The binder covered a surface of the DUF6950 domain-containing protein from Zavarzinia where a helix lay beside a set of strands and their loops, presenting nonpolar patches, exposed backbone and several arginines. All structures and effects on binding described here came from computation, not experiment.

Target sequence: MMLRDYLESCCRRRWEWGSHDCTLFAADWVLAVTGTDPAAGWRGRYGSADECRARLLNAGGLEAVVARAMTAARFSETDAPVTGDVGLVRAPTALDGMGVVSAIRQGDLWVVRGIRRLLAAPFPTARAWRVAA

Starting minibinder, 92 residues: MKEKFLSYLKEASKQAPLKYKVIDPDHIDEDPIIVDPEEFKKVIEAVKKYVKTGKLVVTSPNYKKYLNIALVIMELMGADEEVIEELKKLIQ

Predicted structure:
């Protein structure tokens, strides 16, 4: 599946906690390309921002959750992400704060899923995993 | 309300990327927009003045594009519906 076509399909979806949100946006891409679902333990397990936040806090935070999931699924970390790879990036997630969000690499930009739309920008990379063949 | 809106505008001004693309079906194949930081700041200042005076002075042919950048940044920061709708009025 081409990334462009995947992103177009995401534009037609609405944000839905536990189904299509900032984290599952990237996990669904990994599933579509590889057949492996790194979010199998999370999909459908929360239905609100508060439930998601509580689950993440209990599990050690988003970075820890994603890193364990990608390792368990045997994806290798990379310092040189290319189109189709996934990662964690730093983005403004609160009025006075930067947070870590999941993203998909497209060229020299990272695509993140916001509540209303997708945004591609050169967000600073925190960590990245090779997904592209 | 005015204070909250102005707080989000201030933070959005700081957080603007040098390059961005809003991905939607009408624009998915378009190139990213290169952001002029000084022009972006001028647009944000014009909106701040509008909040205080009721008069919006358009300072850039990229006015709507730059407000849309600010809108997306506010959405990422979790701005509530009232803040979002206030900015959307100025993009129309």
């Amino acid at each position: 599946m081409m990334l462009r076509d995947y992103l177009e399909s995401c534009c037609r979806r609405r944000w839905e906690w536990g189904s299509h949100d900032c984290t599952l946006f990237a996990a669904d891409w990994v599933l579509a390309v590889t057949g492996t679902d790194p979010a199998a333990g999370w999909r459908g397990r929360y239905g609100s921002a508060d439930e998601c936040r509580a689950r993440l806090l209990n599990a050690g935070g988003l970075e820890a959750v994603v890193a364990r999931a990608m390792t368990a699924a045997r994806f290798s970390e990379t310092d040189a992400p290319v189109t189709g790879d996934v990662g964690l990036v730093r983005a403004p997630t609160a009025l006075d704060g930067m947070g870590v969000v999941s993203a998909i690499r497209q060229g020299d930009l990272w695509v993140v899923r916001g509540i209303r739309r997708l945004l591609a920008a050169p967000f600073p990379t925190a960590r990245a995993w090779r997904v592209a063949a | 309300m005015k204070e909250k809106f102005l707080s989000y505008l201030k933070e959005a001004s700081k957080q603007a990327p040098l390059k961005y693309k809003v991905i939607d079906p009408d624009h998915i194949d378009e190139d990213p927009i290169i952001v002029d930081p000084e022009e972006f700041k001028k647009v944000i200042e014009a909106v701040k003045k509008y909040v205080k005076t009721g008069k919006l002075v358009v300072t850039s042919p990229n006015y709507k594009k730059y407000l849309n950048i600010a809108l997306v940044i506010m959405e990422l920061m979790g701005a509530d519906e009232e803040v979002i709708e206030e900015l959307k009025k100025l993009i129309q």

A long binder loop ran along target residues L118 to A121 and reached the target helix around R4 and C11. The binder's third helix faced target R116 and R117, and its first helix touched target L95. Each variant was made from the best design so far and compared with it.

## Variant 1: I69L/E75D

Per the model, I69L/E75D probably boosted affinity for the target. Both changes lay in the third helix, where position 69 made no steady target contact before or after. Binder E75 had rested against target R116 and formed a salt bridge with R117. The shorter D75 paired with R116 instead, nestled against G114 to R116, and hydrogen-bonded to the backbone of I115, R116 and R117. This close fit was the likelier source of the gain, though it was not tested alone. Both changes were carried forward.

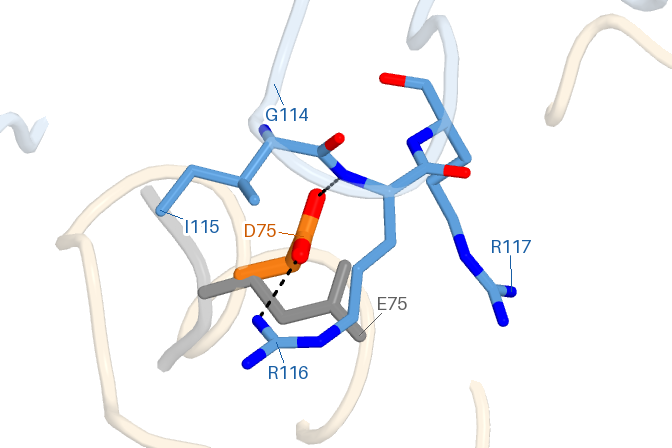
E75D beside target G114 to R117, with the old side chain in gray, the new one in orange and target residues in blue. In every panel, a dashed line is a polar contact in that particular model; the discussion ignores those that don't recur across predictions.

## Variant 2: D29V/D75E

The D29V/D75E variant was predicted to lose affinity. In the binder's long loop, valine at 29 still touched target R4 but could not form aspartate's salt bridge. Glutamate at 75 returned to target R117 and gave up the backbone hydrogen bonds, suggesting that one extra methylene spoiled the fit. Either change could have been costly.

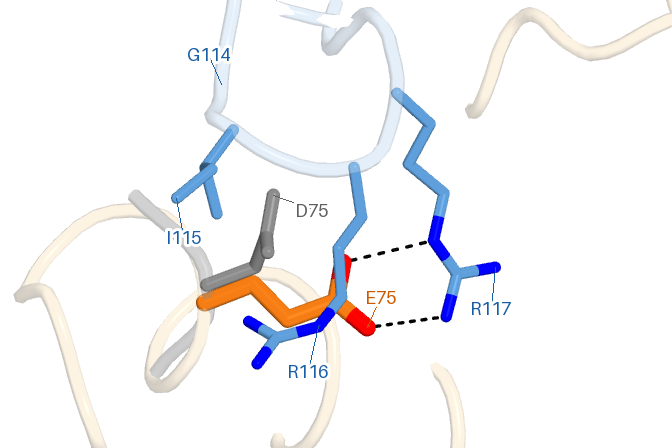
D75E beside target G114, I115, R116 and R117.

## Variant 3: K19G/I28S

Once K19G/I28S was in the sequence, predicted affinity was far lower. Binder K19 had formed a salt bridge with target D108 and lain against L109 and P122, while binder I28 had covered R4, L7 and E8 on the target helix. Glycine and serine only grazed the surface. Stripping side chains from two separate footholds of the loop plausibly explained the size of the drop.

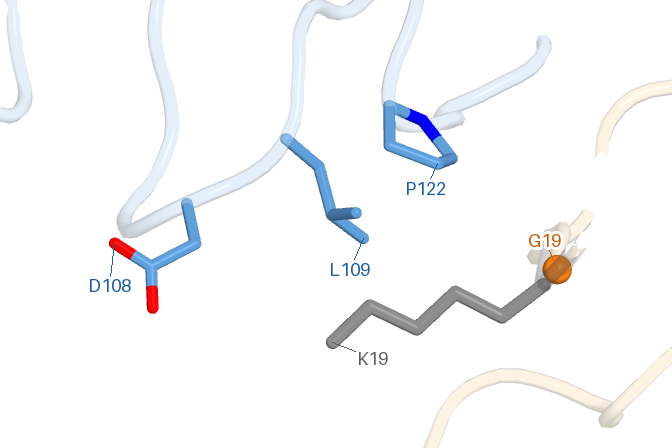
K19G with target D108, L109 and P122.

## Variant 4: K21Q/E81V

The modelled outcome of K21Q/E81V for engagement of the target was a loss. Loop position 21 kept its backbone hydrogen bond to target A120. In the fourth helix, valine at 81 gave up glutamate's salt bridge to target R116 and scarcely reached that residue. The missing charge pair was the visible difference, although a cost from glutamine could not be excluded.

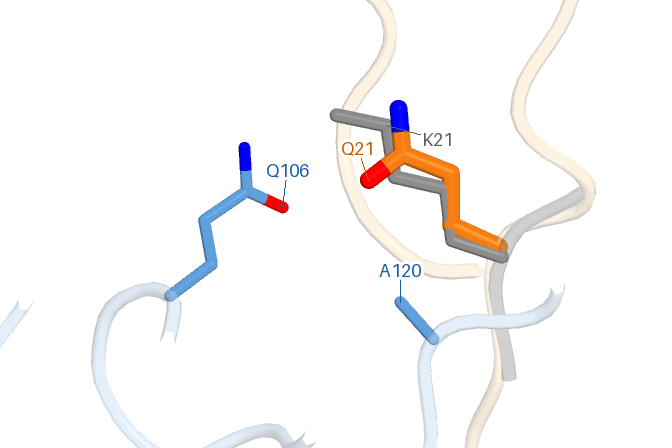
K21Q with target Q106 and A120.

## Variant 5: I23T/E81R

For I23T/E81R, computed binding fell below that of the best design so far. Threonine at loop position 23 preserved the backbone hydrogen bond and packing with target L118, but lost isoleucine's contact with A120. Arginine at 81 put a positive charge beside target R116, presumably turning attraction into repulsion.

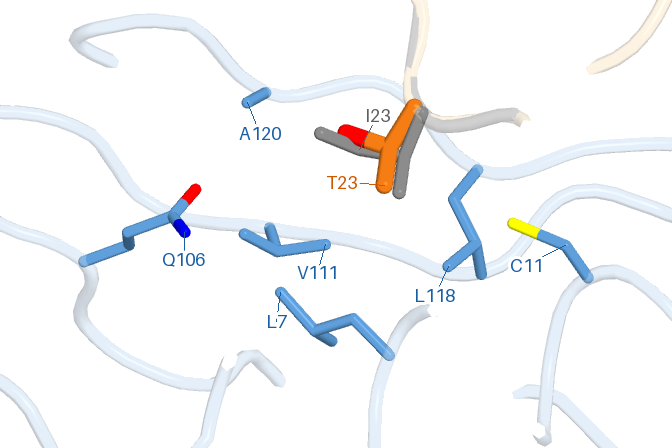
I23T with target L7, V111, L118 and A120.

## Variant 6: K21Q/I23L

Predicted binding after K21Q/I23L was tentatively reduced. Both residues kept their backbone hydrogen bonds to the target strand. Leucine at 23 touched target V111 and L118 rather than L118 and A120, and binder D75 lost its bond to the backbone of target R117. These modest shifts did not clearly explain the decline.

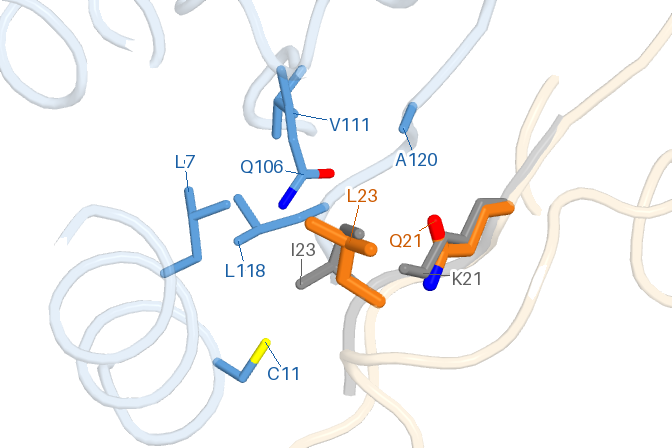
I23L and K21Q with target Q106, V111, L118 and A120.

## Variant 7: S7N/K21I

According to the model, S7N/K21I probably lowered affinity by a large margin. Binder S7, in the first helix, had touched target L95, and binder K21 had paired through its backbone with target A120. The variant could not be placed on the target with confidence, so there were no reliable new contacts to explain the result.

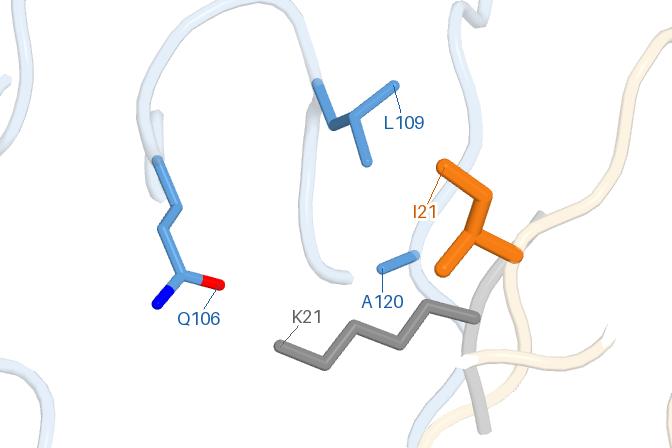
K21I with target Q106, L109 and A120.

## Variant 8: I23F/D29G

The I23F/D29G variant was expected to bind less tightly. Phenylalanine at 23 kept the backbone bond to target L118 and extended its packing to L7 and V111. However, glycine at 29 abandoned the salt bridge with target R4, binder I28 slipped off R4 and L7, and binder P25 left C11. The loop's looser hold on the target helix may have outweighed the added packing.

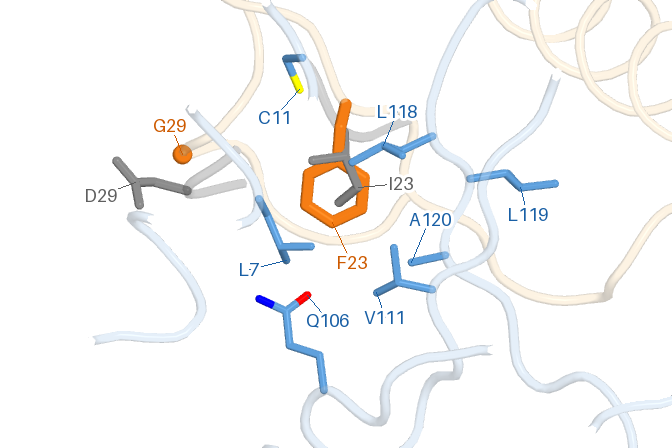
I23F and D29G, with target L7, V111, L118 and A120 among the residues drawn.

## Variant 9: P25A/E81D

With P25A/E81D in place, predicted affinity was about the same. Alanine at loop position 25 only brushed target E8 and C11, where proline had packed on C11, while binder I23 picked up target L7 and V111. Aspartate at 81 kept the salt bridge to target R116, suggesting that charge mattered more than length there. Neither change was kept.

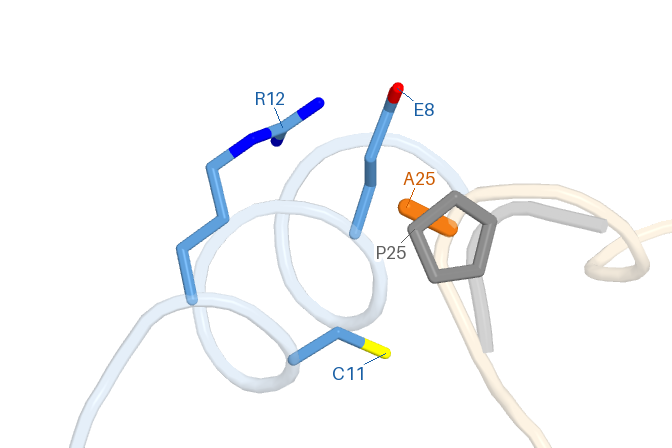
P25A with target E8, C11 and R12.

## Variant 10: E11Y/V22Y

For predicted engagement of the target, E11Y/V22Y was a loss. Tyrosine at 11, in the first helix, kept glutamate's contact with target L95 and added D96. Loop position 22 made only glancing contact as either valine or tyrosine. Elsewhere, binder D75 lost its hydrogen bonds to the backbone of target I115 and R117, so the cost may have been indirect.

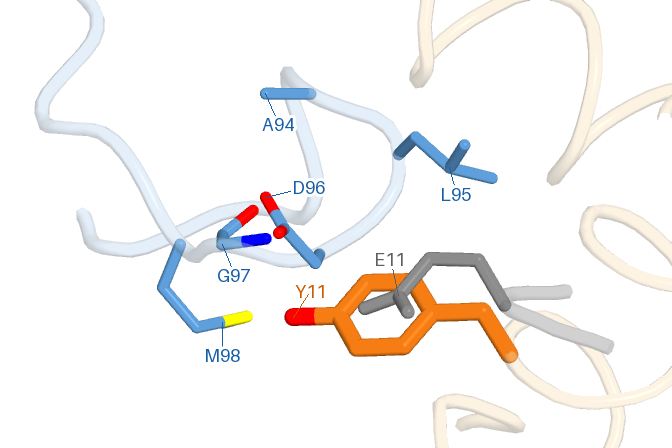
E11Y beside target A94 to M98.

## Variant 11: E11Y/M77I

Modelled binding of E11Y/M77I fell short of the best design so far. This time Y11 spread across target P92, A94, L95 and G97, hydrogen-bonding to the backbone of A94 and G97. Isoleucine at 77, in the third helix, added target T93 to methionine's contacts with P92 and A94. Although binder L76 lost target V112, the broader contacts left the decline largely unexplained.

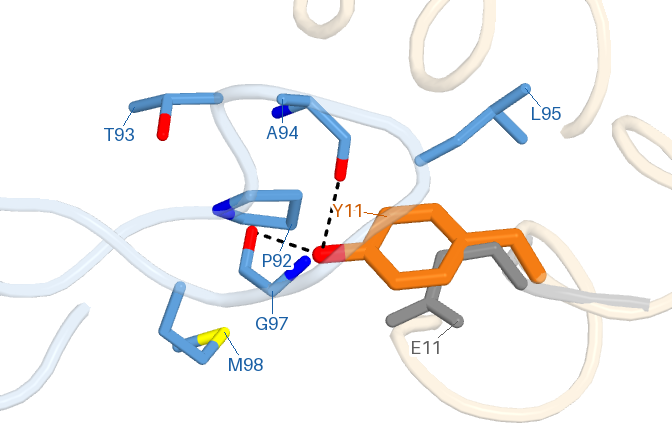
E11Y with target P92, A94, L95 and G97.

## Variant 12: P25E/D29V

Binding after P25E/D29V was, by prediction, reduced. Glutamate at 25 merely skimmed target C11 and R12, forming no salt bridge in exchange for proline's packing. Valine at 29 again removed the charge pair with target R4, and binder I28 lost target L7. As in variants 2 and 8, a decline accompanied loss of the acid at 29.

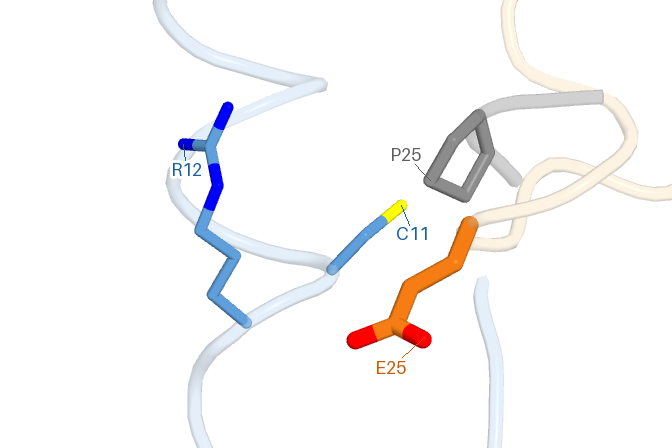
P25E with target C11 and R12.

## Variant 13: I28S/D75E

Per the model, I28S/D75E probably weakened binding. Serine at 28 lost isoleucine's packing on the target helix, and neighbouring D29 let go of target R4, hinting that I28 helped position it. Glutamate at 75 again lacked aspartate's backbone hydrogen bonds, and binder A79 lost its bond to target R116.

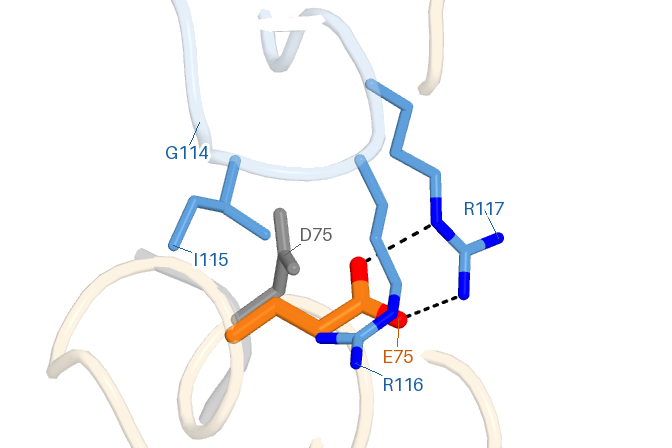
D75E with target G114 to R117.

## Variant 14: Y20W/L76Y

The Y20W/L76Y variant was predicted to roughly match the affinity of the best design so far. Tryptophan at loop position 20 extended tyrosine's contact with target L119 to A121 and F123. In the third helix, leucine at 76 had packed on target P92, V112 and F123. Tyrosine left F123, reached R113, G114, R117 and L119, and bonded to the backbone of P92 and I115. Meanwhile binder I23 lost its backbone bond to target L118, perhaps offsetting these additions. Neither change was kept.

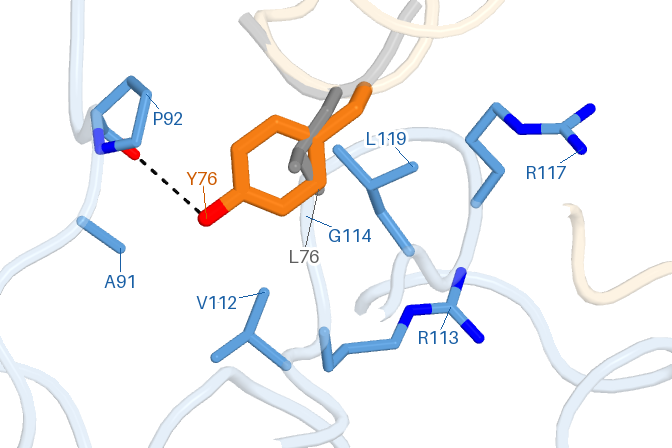
L76Y with target P92, V112, R113, G114, R117 and L119, the old binder laid onto the new pose.

## Variant 15: P17D/P25K

Once P17D/P25K was introduced, computed affinity was lower. Aspartate at 17 lost proline's contact with target A121, and lysine at 25 hardly touched target C11. Removing two prolines may also have made the loop more flexible, though variant 9 had tolerated alanine at 25.

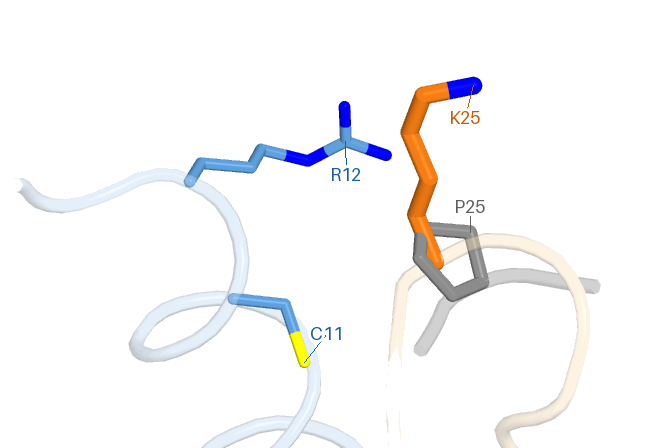
P25K with target C11 and R12.

## Variant 16: Q15E/P17E

The predicted outcome of Q15E/P17E was weaker engagement. Glutamate at 15, in the first helix, kept target P92 but lost M98, and glutamate at 17 shifted from target A121 to P122. Binder K19 lost target P122, and binder I23 lost A120. Neither acid found a salt bridge, so charge seemed a poor match for this largely nonpolar patch.

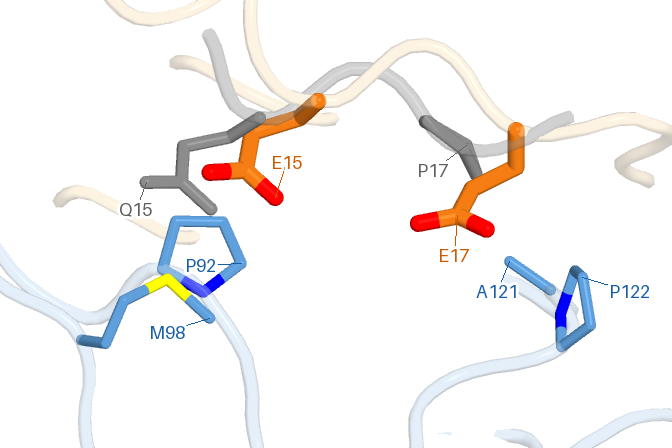
Q15E and P17E with target P92, M98, A121 and P122.

## Variant 17: V72D/M77K

For V72D/M77K, modelled binding showed a large gain over the best design so far. In the third helix, valine at 72 had simply packed on target R117 and L119. Aspartate kept L119 and formed a salt bridge with R117, as did binder D24. Lysine at 77 retained target P92 but not A94. Binder D75 and L76 gained backbone bonds to target I115 and A94, respectively, while binder S7, Y8 and E11 left target L95. Pairing R117 with acids was a plausible reason for the gain, but neither change was tested alone. Both were carried forward.

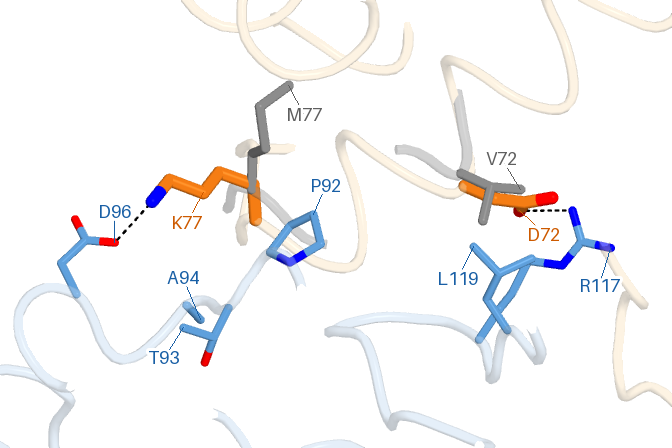
M77K and V72D with target P92, A94, R117 and L119.

## What the predictions favored

The best design overall carried I69L/V72D/E75D/M77K. It had a confidently modelled interface and was predicted to bind far better than the starting design.

Final sequence: MKEKFLSYLKEASKQAPLKYKVIDPDHIDEDPIIVDPEEFKKVIEAVKKYVKTGKLVVTSPNYKKYLNLALDIMDLKGADEEVIEELKKLIQ

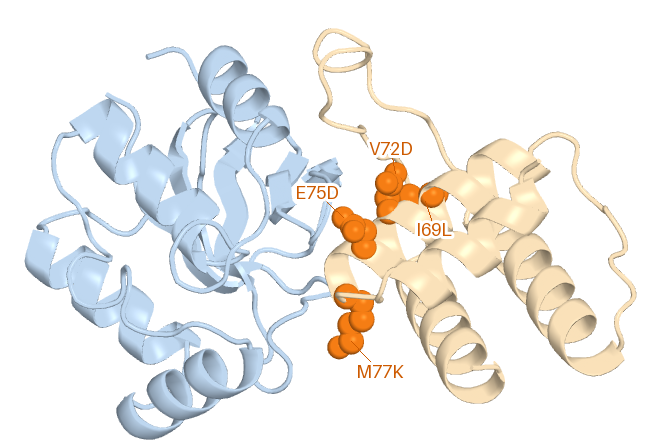
The final complex, with the target in pale blue, the binder in pale orange and side chains that differ from the start as orange spheres.

Because changes came in pairs, preferences at single positions remained inferences. Above all, the predictions favored acids facing the target's arginines: binder D24 and D72 at R117, D29 at R4, and D75 with either acid at 81 at R116. Position 75 appeared to need the shorter aspartate, which also bonded to the target loop's backbone.

Along the target strand, the favored design paired the backbone of binder K21 and I23 with A120 and L118, and set binder K19 against target D108. Nonpolar binder side chains supplied the packing: I23 and I28 near target L7, Y20 on L119, and L76 among P92, V112 and F123. Contact between the first helix and target L95 appeared dispensable.

The predictions argued against removing the acid at 29 or 81, lengthening D75, trimming K19 or I28, replacing K21 or I23, and charging positions 17 or 25. Larger aromatic side chains added contacts, but no variant carrying them improved predicted binding.